A phenylalanine on a loop of 50S ribosomal protein L13, our target, sits at the heart of this site, surrounded by heavy-chain side chains of an antibody Fv. Every structure here, and every rise, fall or standstill in binding, is a computational estimate rather than a measurement.

Target: MTIIKTHTGTVITKDGPQVKKLHQTVRMWVVGKNEFYHKGTGRRHFAENTRRRLLLDTIKPIGVKHV

Starting Fv: VH: QVQLQESGPGLVKPSETLSLTCTVSGGSSSSSIYYIGWIRQPPGKGLEWIGSIDSSGFTDYNPSLKSRVTISVDTSKNQFSLKMNSMTAADTAVYYCARIYIFRYENDDDDRTAVFAYWGQGTLVTVSS VL: QSALTQPPSVSGAPGQRVAISCTGSSAGSFENMDFHWYQQLPRTAPKLLIYGNDRPPSGVPDRFSGSQSGTSASLVITGLQPEDEADYFCQSWDISLEATVFGTGTKVTVL

Predicted starting complex, target first:
């Protein structure tokens, strides 16, 4: 079952800030394959360093059309 | 060249706390965060992940065990500890520590995978009166 | 409680091909996740055999290969050798459980 993205957020990368689509689990914001960020810190799961991170204060719901 | 050694008591009484240490040697340690996982295997059975910790102390636990497991690190000794409370006969197993390595596909930070690349020999823990 | 199911055993004669399946039990839990494989020889620790679905680390013979489709993975051993008699485990990350999950394990017997 494909999980629908519900939010956007800005990730700091080596190439600068990038906007990513997110969905969530209990503890994580999930971008996709092997790219998860902890909700409490924005730190990447299995991070090799702290430079790549999700900016938690940039997270916004994706708009939903209502009829 | 990366070597891991588990140590601790081989016998634990029911209801008591297991305490194990994993000592990591070899390999480069200077600037990168690295991860250690704890995995157990009951005799004749499969592998169960217990939890993981990085060299900065950040932890991640198997939800089914989290209520009774604590993993910690002493970076001055390159030692990682596992404590598991309320041991029962069902917790009898070989306990492994393993170093998690992150393989990158090409030069893309987003295209990578984490695996248990280096394992200790394991230590048998028996829970018995 | 593993969410990755493997056959309990497979067997083959020397030189033959065996295949080991690793099937995710929940759709969406393993979608777009990598699968890894470990070989465990008798009375030894597991050893990394295949990472990232289909990539062998240095020193692993070409007769070992892996593949992935959807929530399932497969390990194939061609040219089966007596030293391949071991237990084999797949491993992935379950998004829903937020946990590393190992497969149930497969014993390979060389006849």
């Amino acid at each position: 079952m494909t999980i629908i993205k519900t939010h956007t957020g800005t990730v700091i990368t080596k190439d600068g800030p990038q906007v990513k689509k997110l969905h969530q689990t209990v503890r994580m914001w999930v971008v996709g394959k092997n790219e998860f960020y902890h909700k409490g810190t924005g730190r990447r799961h299995f991070a090799e360093n702290t430079r790549r991170r999700l900016l938690l204060d940039t997270i916004k719901p994706i708009g939903v059309k209502h009829v | 060249q990366v070597q891991l050694q588990e140590s601790g008591p081989g016998l634990v009484k029911p209801s008591e706390t297991l305490s194990l240490t994993c000592t990591v040697s070899g390999g480069s340690s200077s600037s990168s965060i690295y991860y250690i996982g704890w995995i157990r295997q009951p005799p004749g059975k499969g592998l169960e992940w217990i939890g993981s910790i990085d060299s900065s102390g950040f932890t991640d636990y198997n939800p089914s065990l989290k209520s009774r497991v604590t993993i910690s690190v002493d970076t001055s000794k390159n030692q990682f500890s596992l404590k598991m409370n309320s041991m029962t006969a069902a917790d009898t197993a070989v306990y492994y520590c393993a170093r998690i390595y992150i393989f990158r596909y090409e030069n893309d930070d987003d295209d990578r995978t984490a695996v248990f690349a280096y394992w200790g020999q394991g230590t048998l823990v028996t829970v018995s009166s | 409680q593993s969410a990755l199911t493997q056959p309990p055993s497979v067997s083959g004669a020397p030189g033959q091909r065996v295949a080991i399946s690793c099937t995710g039990s929940s759709a969406g839990s393993f979608e777009n996740m990598d699968f890894h494989w470990y070989q465990q020889l008798p009375r030894t620790a597991p050893k990394l055999l295949i990472y990232g679905n289909d990539r062998p680390p240095s020193g692993v013979p070409d007769r070992f290969s892996g593949s992935q489709s959807g929530t399932s993975a497969s390990l194939v051993i061609t040219g089966l050798q007596p030293e391949d008699e071991a237990d084999y485990f797949c491993q992935s990350w379950d998004i829903s459980l937020e946990a590393t999950v190992f497969g149930t394990g497969t014993k390979v017997t060389v006849l």

Numbering runs sequentially along each chain, not by an antibody scheme. Each design is made from the running best, initially this Fv, and compared with it.

How's binding affected by heavy-chain Ser32Tyr + Asp54Thr + Asp60Ser + Ile100His?

Prediction: Negatively. Heavy-chain Asp54 and Asp60 in CDR-H2 form salt bridges with target Arg43 and Arg27, Ile100 packs against target Phe46, and Ser32 grazes target Glu48. The variant has no reliable pose. Removing two charge partners while making a hydrophobic contact more polar plausibly hurts, but no single swap can be blamed.

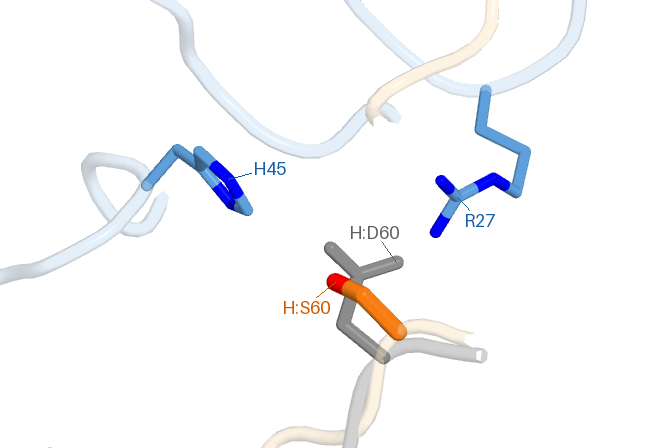
Heavy-chain Asp60Ser laid onto the earlier pose, with the old side chain gray, the new one orange, and target Arg27 and His45 blue. Throughout, dashed lines are the polar contacts of just the one model drawn; the text counts only contacts that most of the models share.

Judge the heavy-chain Ser32Asn variant: does binding to the target drop?

Prediction: No, it holds steady. Either small polar side chain only brushes target Glu48 from CDR-H1, so there seems little to gain or lose. We keep serine.

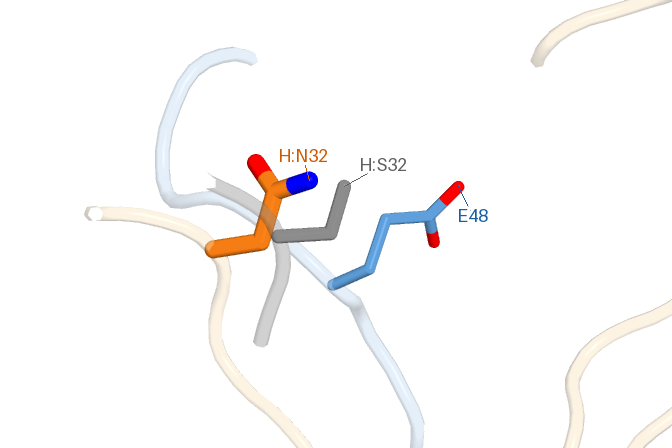
Heavy-chain Ser32Asn beside target Glu48.

What's the binding outcome of heavy-chain Tyr35Asn + Asp111Asn + Arg112Leu + light-chain Asp34Arg?

Prediction: A large reduction. Heavy-chain Tyr35 and Arg112 both hydrogen-bond to the backbone of target Phe46, while Asp111 has no lasting contact. Light-chain Asp34 pairs with target Lys33. The new contacts are uncertain, but leucine cannot offer a side-chain hydrogen bond, and arginine facing lysine could turn attraction into repulsion.

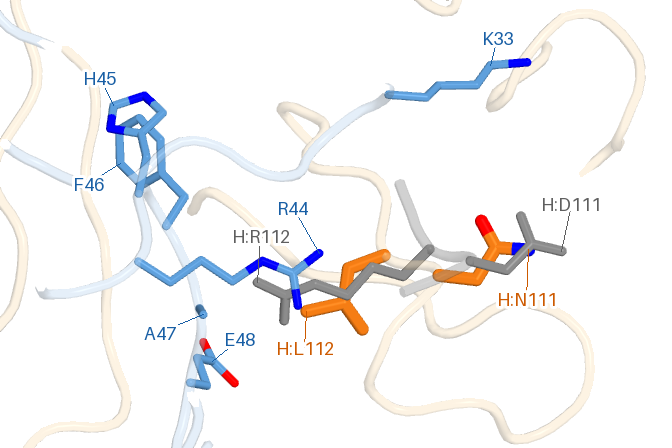
Heavy-chain Arg112Leu + Asp111Asn with target Lys33 and Arg44 through Glu48.

How's binding affected by light-chain Glu98Ile?

Prediction: Negatively. This CDR-L3 glutamate hydrogen-bonds to target Thr25 and the backbone of Val26 and Arg27, and forms a salt bridge with Arg27. Isoleucine merely rests against target Thr25, Met28 and Phe36, and light-chain Trp93 loses its Phe36 contact. Hydrophobic packing apparently cannot replace that polar network.

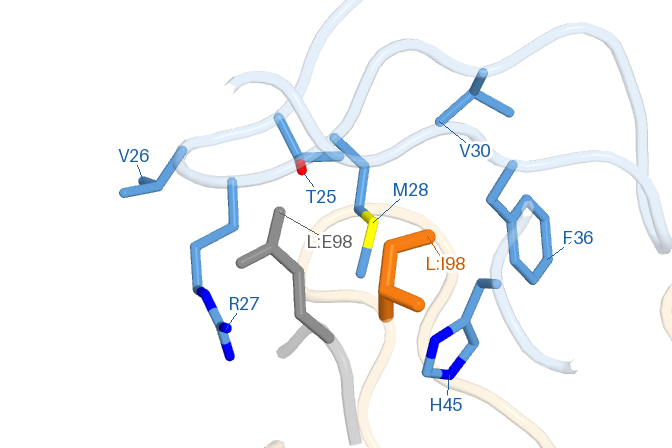
Light-chain Glu98Ile with target Thr25 through Met28 and Phe36.

Judge heavy-chain Asp109Trp + light-chain Ala27Met + Asp34Leu + Trp93Leu: does binding drop?

Prediction: Yes, steeply. Beforehand, heavy-chain Asp109 bonds through its backbone to target Arg44, and light-chain Ala27 skims target Met1. The leucines remove the charge of light-chain Asp34 and the ring that Trp93 lays against target Phe36 and His45. Either loss could matter, though no dependable pose emerges to tell us.

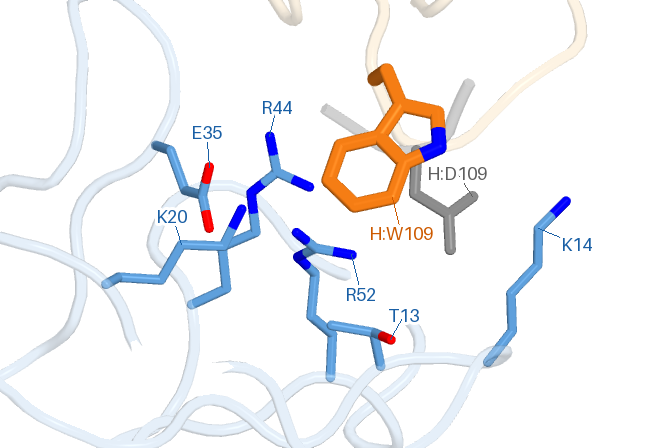
Heavy-chain Asp109Trp with target Lys14, Glu35, Arg44 and Arg52.

What's the binding outcome of light-chain Asp34Tyr?

Prediction: A reduction. This CDR-L1 aspartate makes a salt bridge with target Lys33 and a hydrogen bond with target Asn34; tyrosine only leans on that asparagine. Heavy-chain Ile33 and Tyr35 also lose hydrogen bonds to the target backbone, although Arg112 gains one. A compact acid seems to suit this polar spot better than a bulky ring.

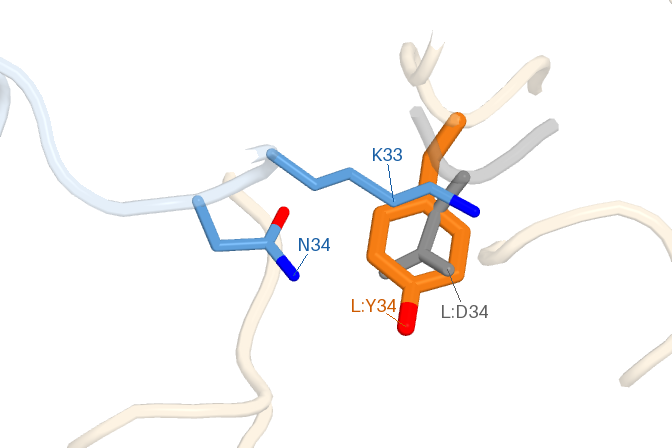
Light-chain Asp34Tyr beside target Lys33 and Asn34.

How's binding affected by heavy-chain Ile33Glu + Tyr35Phe + Ser56Ile + light-chain Ala27Tyr?

Prediction: Negatively. The swaps remove the hydroxyls with which heavy-chain Tyr35 reaches the target backbone and Ser56 reaches target Arg43. They also put an acid where heavy-chain Ile33 touches target Glu48, perhaps inviting repulsion. The variant cannot be placed with confidence, so these remain suspects.

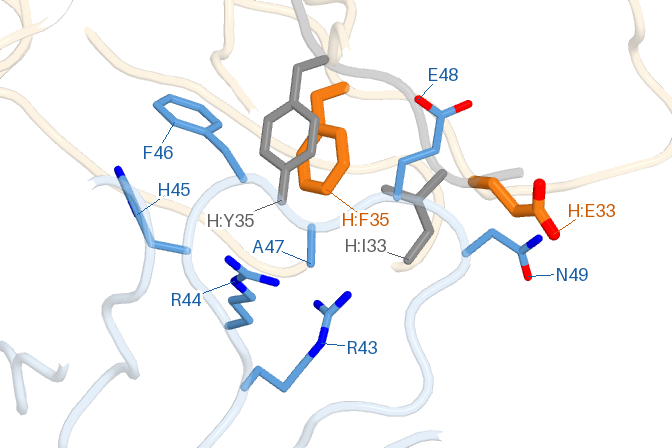
Heavy-chain Tyr35Phe + Ile33Glu along target Arg43 through Asn49.

Judge heavy-chain Tyr34Arg + Thr59Ala + Arg104Tyr + light-chain Asp34Ser: does binding drop?

Prediction: Yes, it drops sharply. Heavy-chain Tyr34 and Thr59 have no persistent target contact, but Arg104 pairs with target Glu48, as light-chain Asp34 does with target Lys33. Losing both salt bridges is a reasonable explanation, without a trustworthy pose to confirm it.

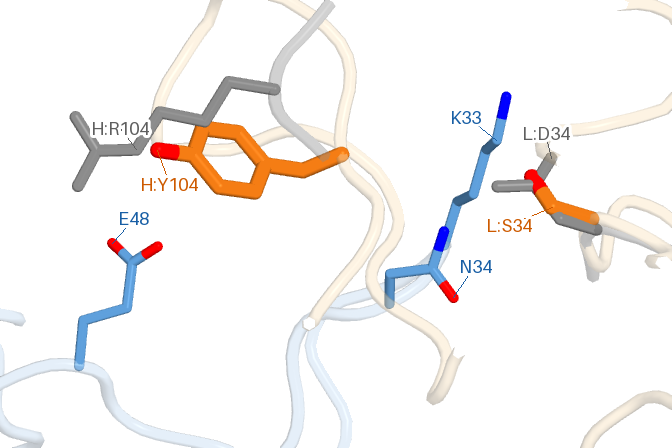
Light-chain Asp34Ser + heavy-chain Arg104Tyr laid onto the earlier pose, with target Lys33, Asn34 and Glu48.

What's the binding outcome of light-chain Ala27Lys?

Prediction: No meaningful shift. Alanine in CDR-L1 scarcely reaches target Met1, and lysine finds no stable partner, suggesting a peripheral position. The starting Fv remains the running best.

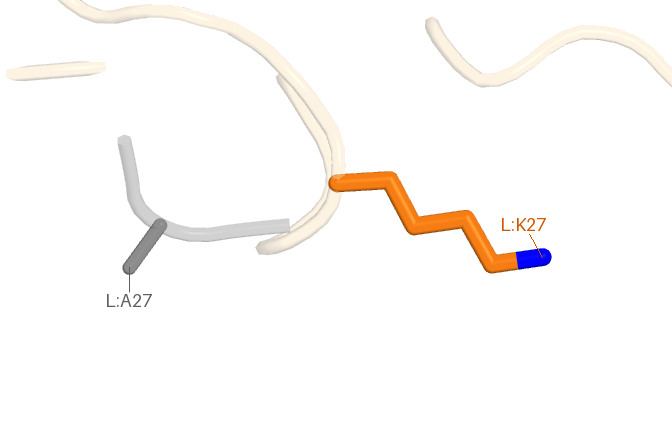
Light-chain Ala27Lys, with the old binder laid onto the new pose and no target residue close enough to draw.

How's binding affected by heavy-chain Tyr35His?

Prediction: Positively. Tyrosine in CDR-H1 packs against target Phe46 and hydrogen-bonds to the backbone of Phe46 and Ala47. Histidine keeps the Ala47 bond and nestles against both residues. Elsewhere, heavy-chain Asp110 and Arg112 gain hydrogen bonds to target Arg44 and His45, and light-chain Trp93 reaches target Met28. A smaller ring that still hydrogen-bonds may let the surfaces settle together. This becomes the running best.

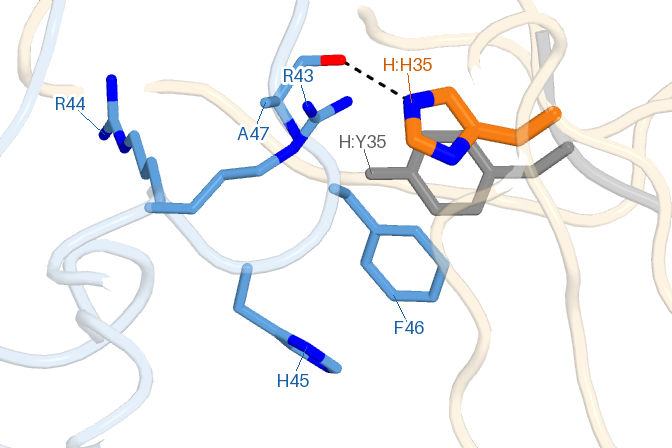
Heavy-chain Tyr35His along target Arg43 through Ala47.

Judge heavy-chain Phe58Ile + light-chain Asn32Asp + Asp34Gly + Glu98Pro: does binding drop?

Prediction: Yes, by a wide margin. Heavy-chain Phe58 lies against target His38 and Arg43, while light-chain Asn32 hardly meets target Lys33. No convincing pose results, but light-chain Asp34 and Glu98 both lose their charge, and proline lacks a backbone NH, which may further disrupt bonding to target Arg27.

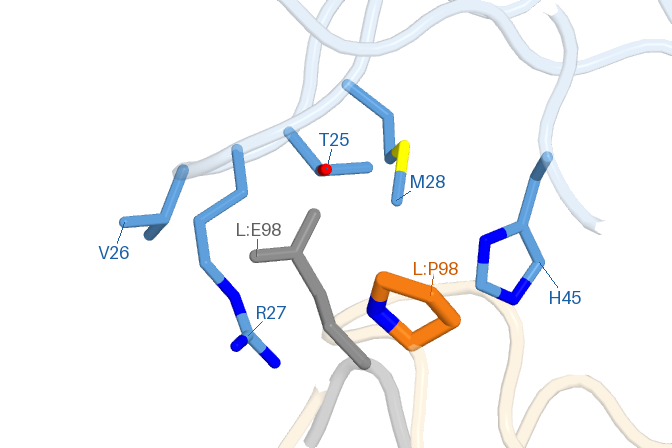
Light-chain Glu98Pro with target Thr25 through Met28 and His45.

What's the binding outcome of heavy-chain Ser56Tyr + Asp110Ser + Arg112Thr + light-chain Phe30Gly?

Prediction: An improvement. In CDR-H3, heavy-chain Asp110 and Arg112 make salt bridges but also sit near like charges, target Glu35 and Arg44 respectively. Serine keeps a backbone hydrogen bond to Arg44, and threonine now bonds to that arginine too. Heavy-chain Tyr56 trades a hydrogen bond with target Arg43 for packing against Arg43 and Thr50, and light-chain Gly30 just reaches target Met1 and Ile3.

The pose shifts: heavy-chain Phe58 gains target Arg27 and Met28, while heavy-chain Asp54 loses its salt bridge. Relieved repulsion may outweigh the lost charge pairs, but the credit belongs to the group, and all four swaps carry forward.

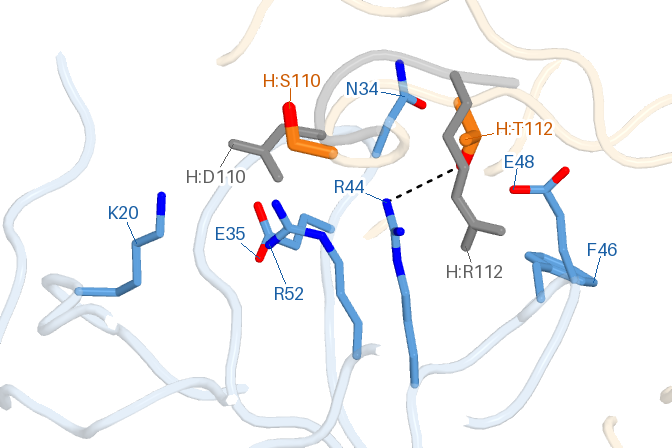
Heavy-chain Arg112Thr + Asp110Ser with target Glu35, Arg44, Glu48 and Arg52.

How's binding affected by heavy-chain Ile33Leu + Asp60Glu + light-chain Ser29Glu + Gly30Phe?

Prediction: Very negatively. Heavy-chain Leu33 loses isoleucine's packing against target Ala47, Glu48 and Asn49. Heavy-chain Glu60 still bonds to target His45 but no longer pairs with Arg27. The light-chain swaps give up faint contacts, and heavy-chain His35 and Arg104 lose their bonds to target Ala47 and Glu48. Even with similar chemistry, branching and length may matter.

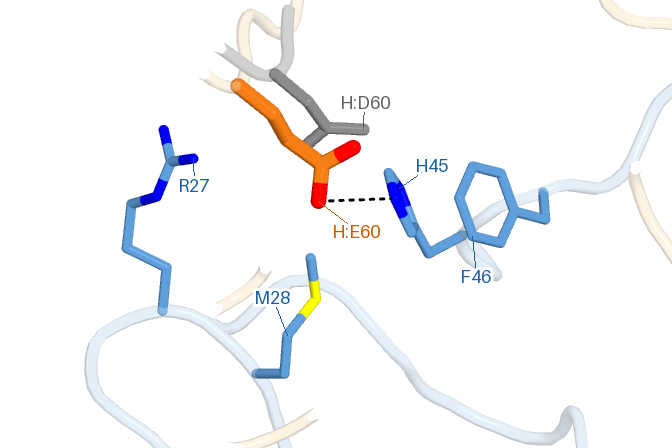
Heavy-chain Asp60Glu with target Arg27, Met28, His45 and Phe46.

Judge heavy-chain Asp54His + Phe58Asn + Arg104Tyr + Asp109Gln: does binding drop?

Prediction: Yes, heavily. Heavy-chain Phe58 spans target Arg27, Met28, His38 and His45, whereas asparagine holds only His38. Heavy-chain Tyr104 and Gln109 make hydrogen bonds but forfeit the salt bridges to target Glu48 and Arg52. New packing by heavy-chain His54 against target His45 and Phe46 apparently cannot compensate.

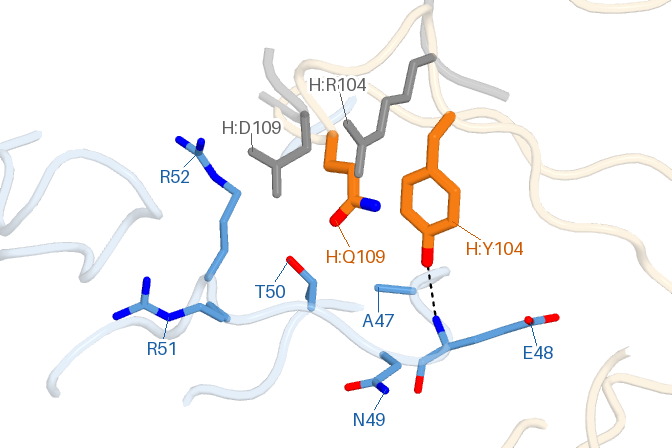
Heavy-chain Asp109Gln + Arg104Tyr along target Ala47 through Arg52.

What's the binding outcome of light-chain Met33Ser?

Prediction: No meaningful shift. In the current pose, neither side chain at this CDR-L1 position steadily engages the target. Heavy-chain Asp111 loses a bond to target Asn34, and light-chain Glu31 leaves target Ile3, at no evident cost. Methionine stays.

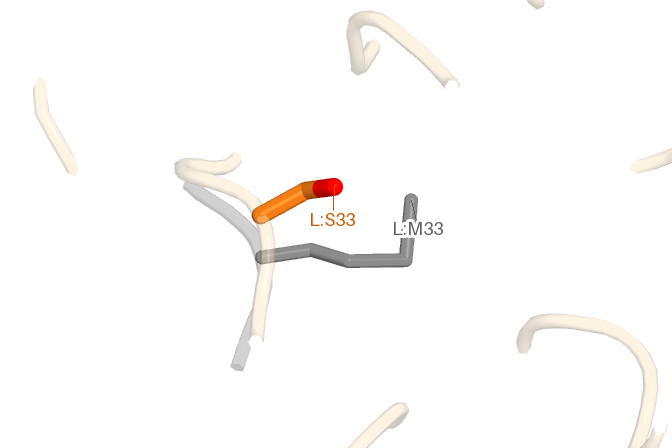
Light-chain Met33Ser, with no target residue near enough to draw.

How's binding affected by heavy-chain Tyr101Glu + light-chain Asn32Leu + Met33Ser + Trp93Phe?

Prediction: Positively. Light-chain Ser33 now hydrogen-bonds to target Asn34 and the backbone of Lys33, while light-chain Phe93 preserves tryptophan's packing against target Phe36, His45 and Phe46. Heavy-chain position 101 still lacks a steady contact, and light-chain position 32 remains marginal. Elsewhere, contacts appear with target Lys14, His23 and Asn49, though heavy-chain Thr112 loses its bond to target Asn34. Since Met33Ser alone is neutral, the gain seems to need at least one companion swap. All four are kept.

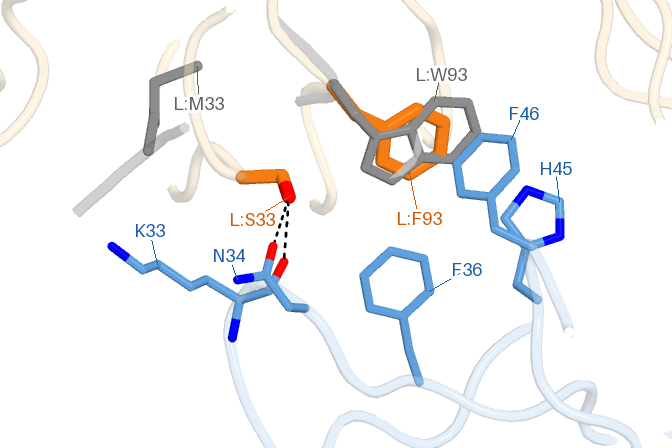
Light-chain Trp93Phe + Met33Ser with target Lys33, Asn34, Phe36, His45 and Phe46.

This design is the overall best, predicted to bind far better than the start, with a confidently modelled interface. It carries heavy-chain Tyr35His + Ser56Tyr + Tyr101Glu + Asp110Ser + Arg112Thr and light-chain Phe30Gly + Asn32Leu + Met33Ser + Trp93Phe.

Final Fv: VH: QVQLQESGPGLVKPSETLSLTCTVSGGSSSSSIYHIGWIRQPPGKGLEWIGSIDSYGFTDYNPSLKSRVTISVDTSKNQFSLKMNSMTAADTAVYYCARIEIFRYENDDSDTTAVFAYWGQGTLVTVSS VL: QSALTQPPSVSGAPGQRVAISCTGSSAGSGELSDFHWYQQLPRTAPKLLIYGNDRPPSGVPDRFSGSQSGTSASLVITGLQPEDEADYFCQSFDISLEATVFGTGTKVTVL

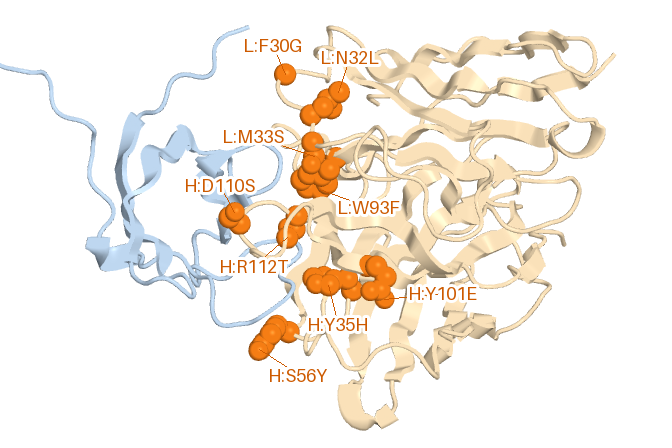
The whole final complex, with the target pale blue, the binder pale orange, and side chains that differ from the start as orange spheres.

So what does this target want? Around its Phe46, the predictions favor histidine at heavy-chain 35, with hydrophobic support from heavy-chain Ile100, Ile102 and Ala114. They favor acids at light-chain 34 and 98, facing target Lys33 and Arg27. Single swaps support the histidine and both acids.

Grouped swaps and modelled contacts suggest the rest. On the heavy chain, keep Ile33 for shape, Asp60, Arg104 and Asp109 for charge pairing, rings at 56 and 58, and small neutral polar residues at 110 and 112. On the light chain, keep a ring at 93 and a hydrogen-bonding serine at 33. The predictions lean against trading the light-chain acids for greasy or bulky residues, crowding like charges around target Glu35 and Arg44, and assuming that a conservative swap is harmless.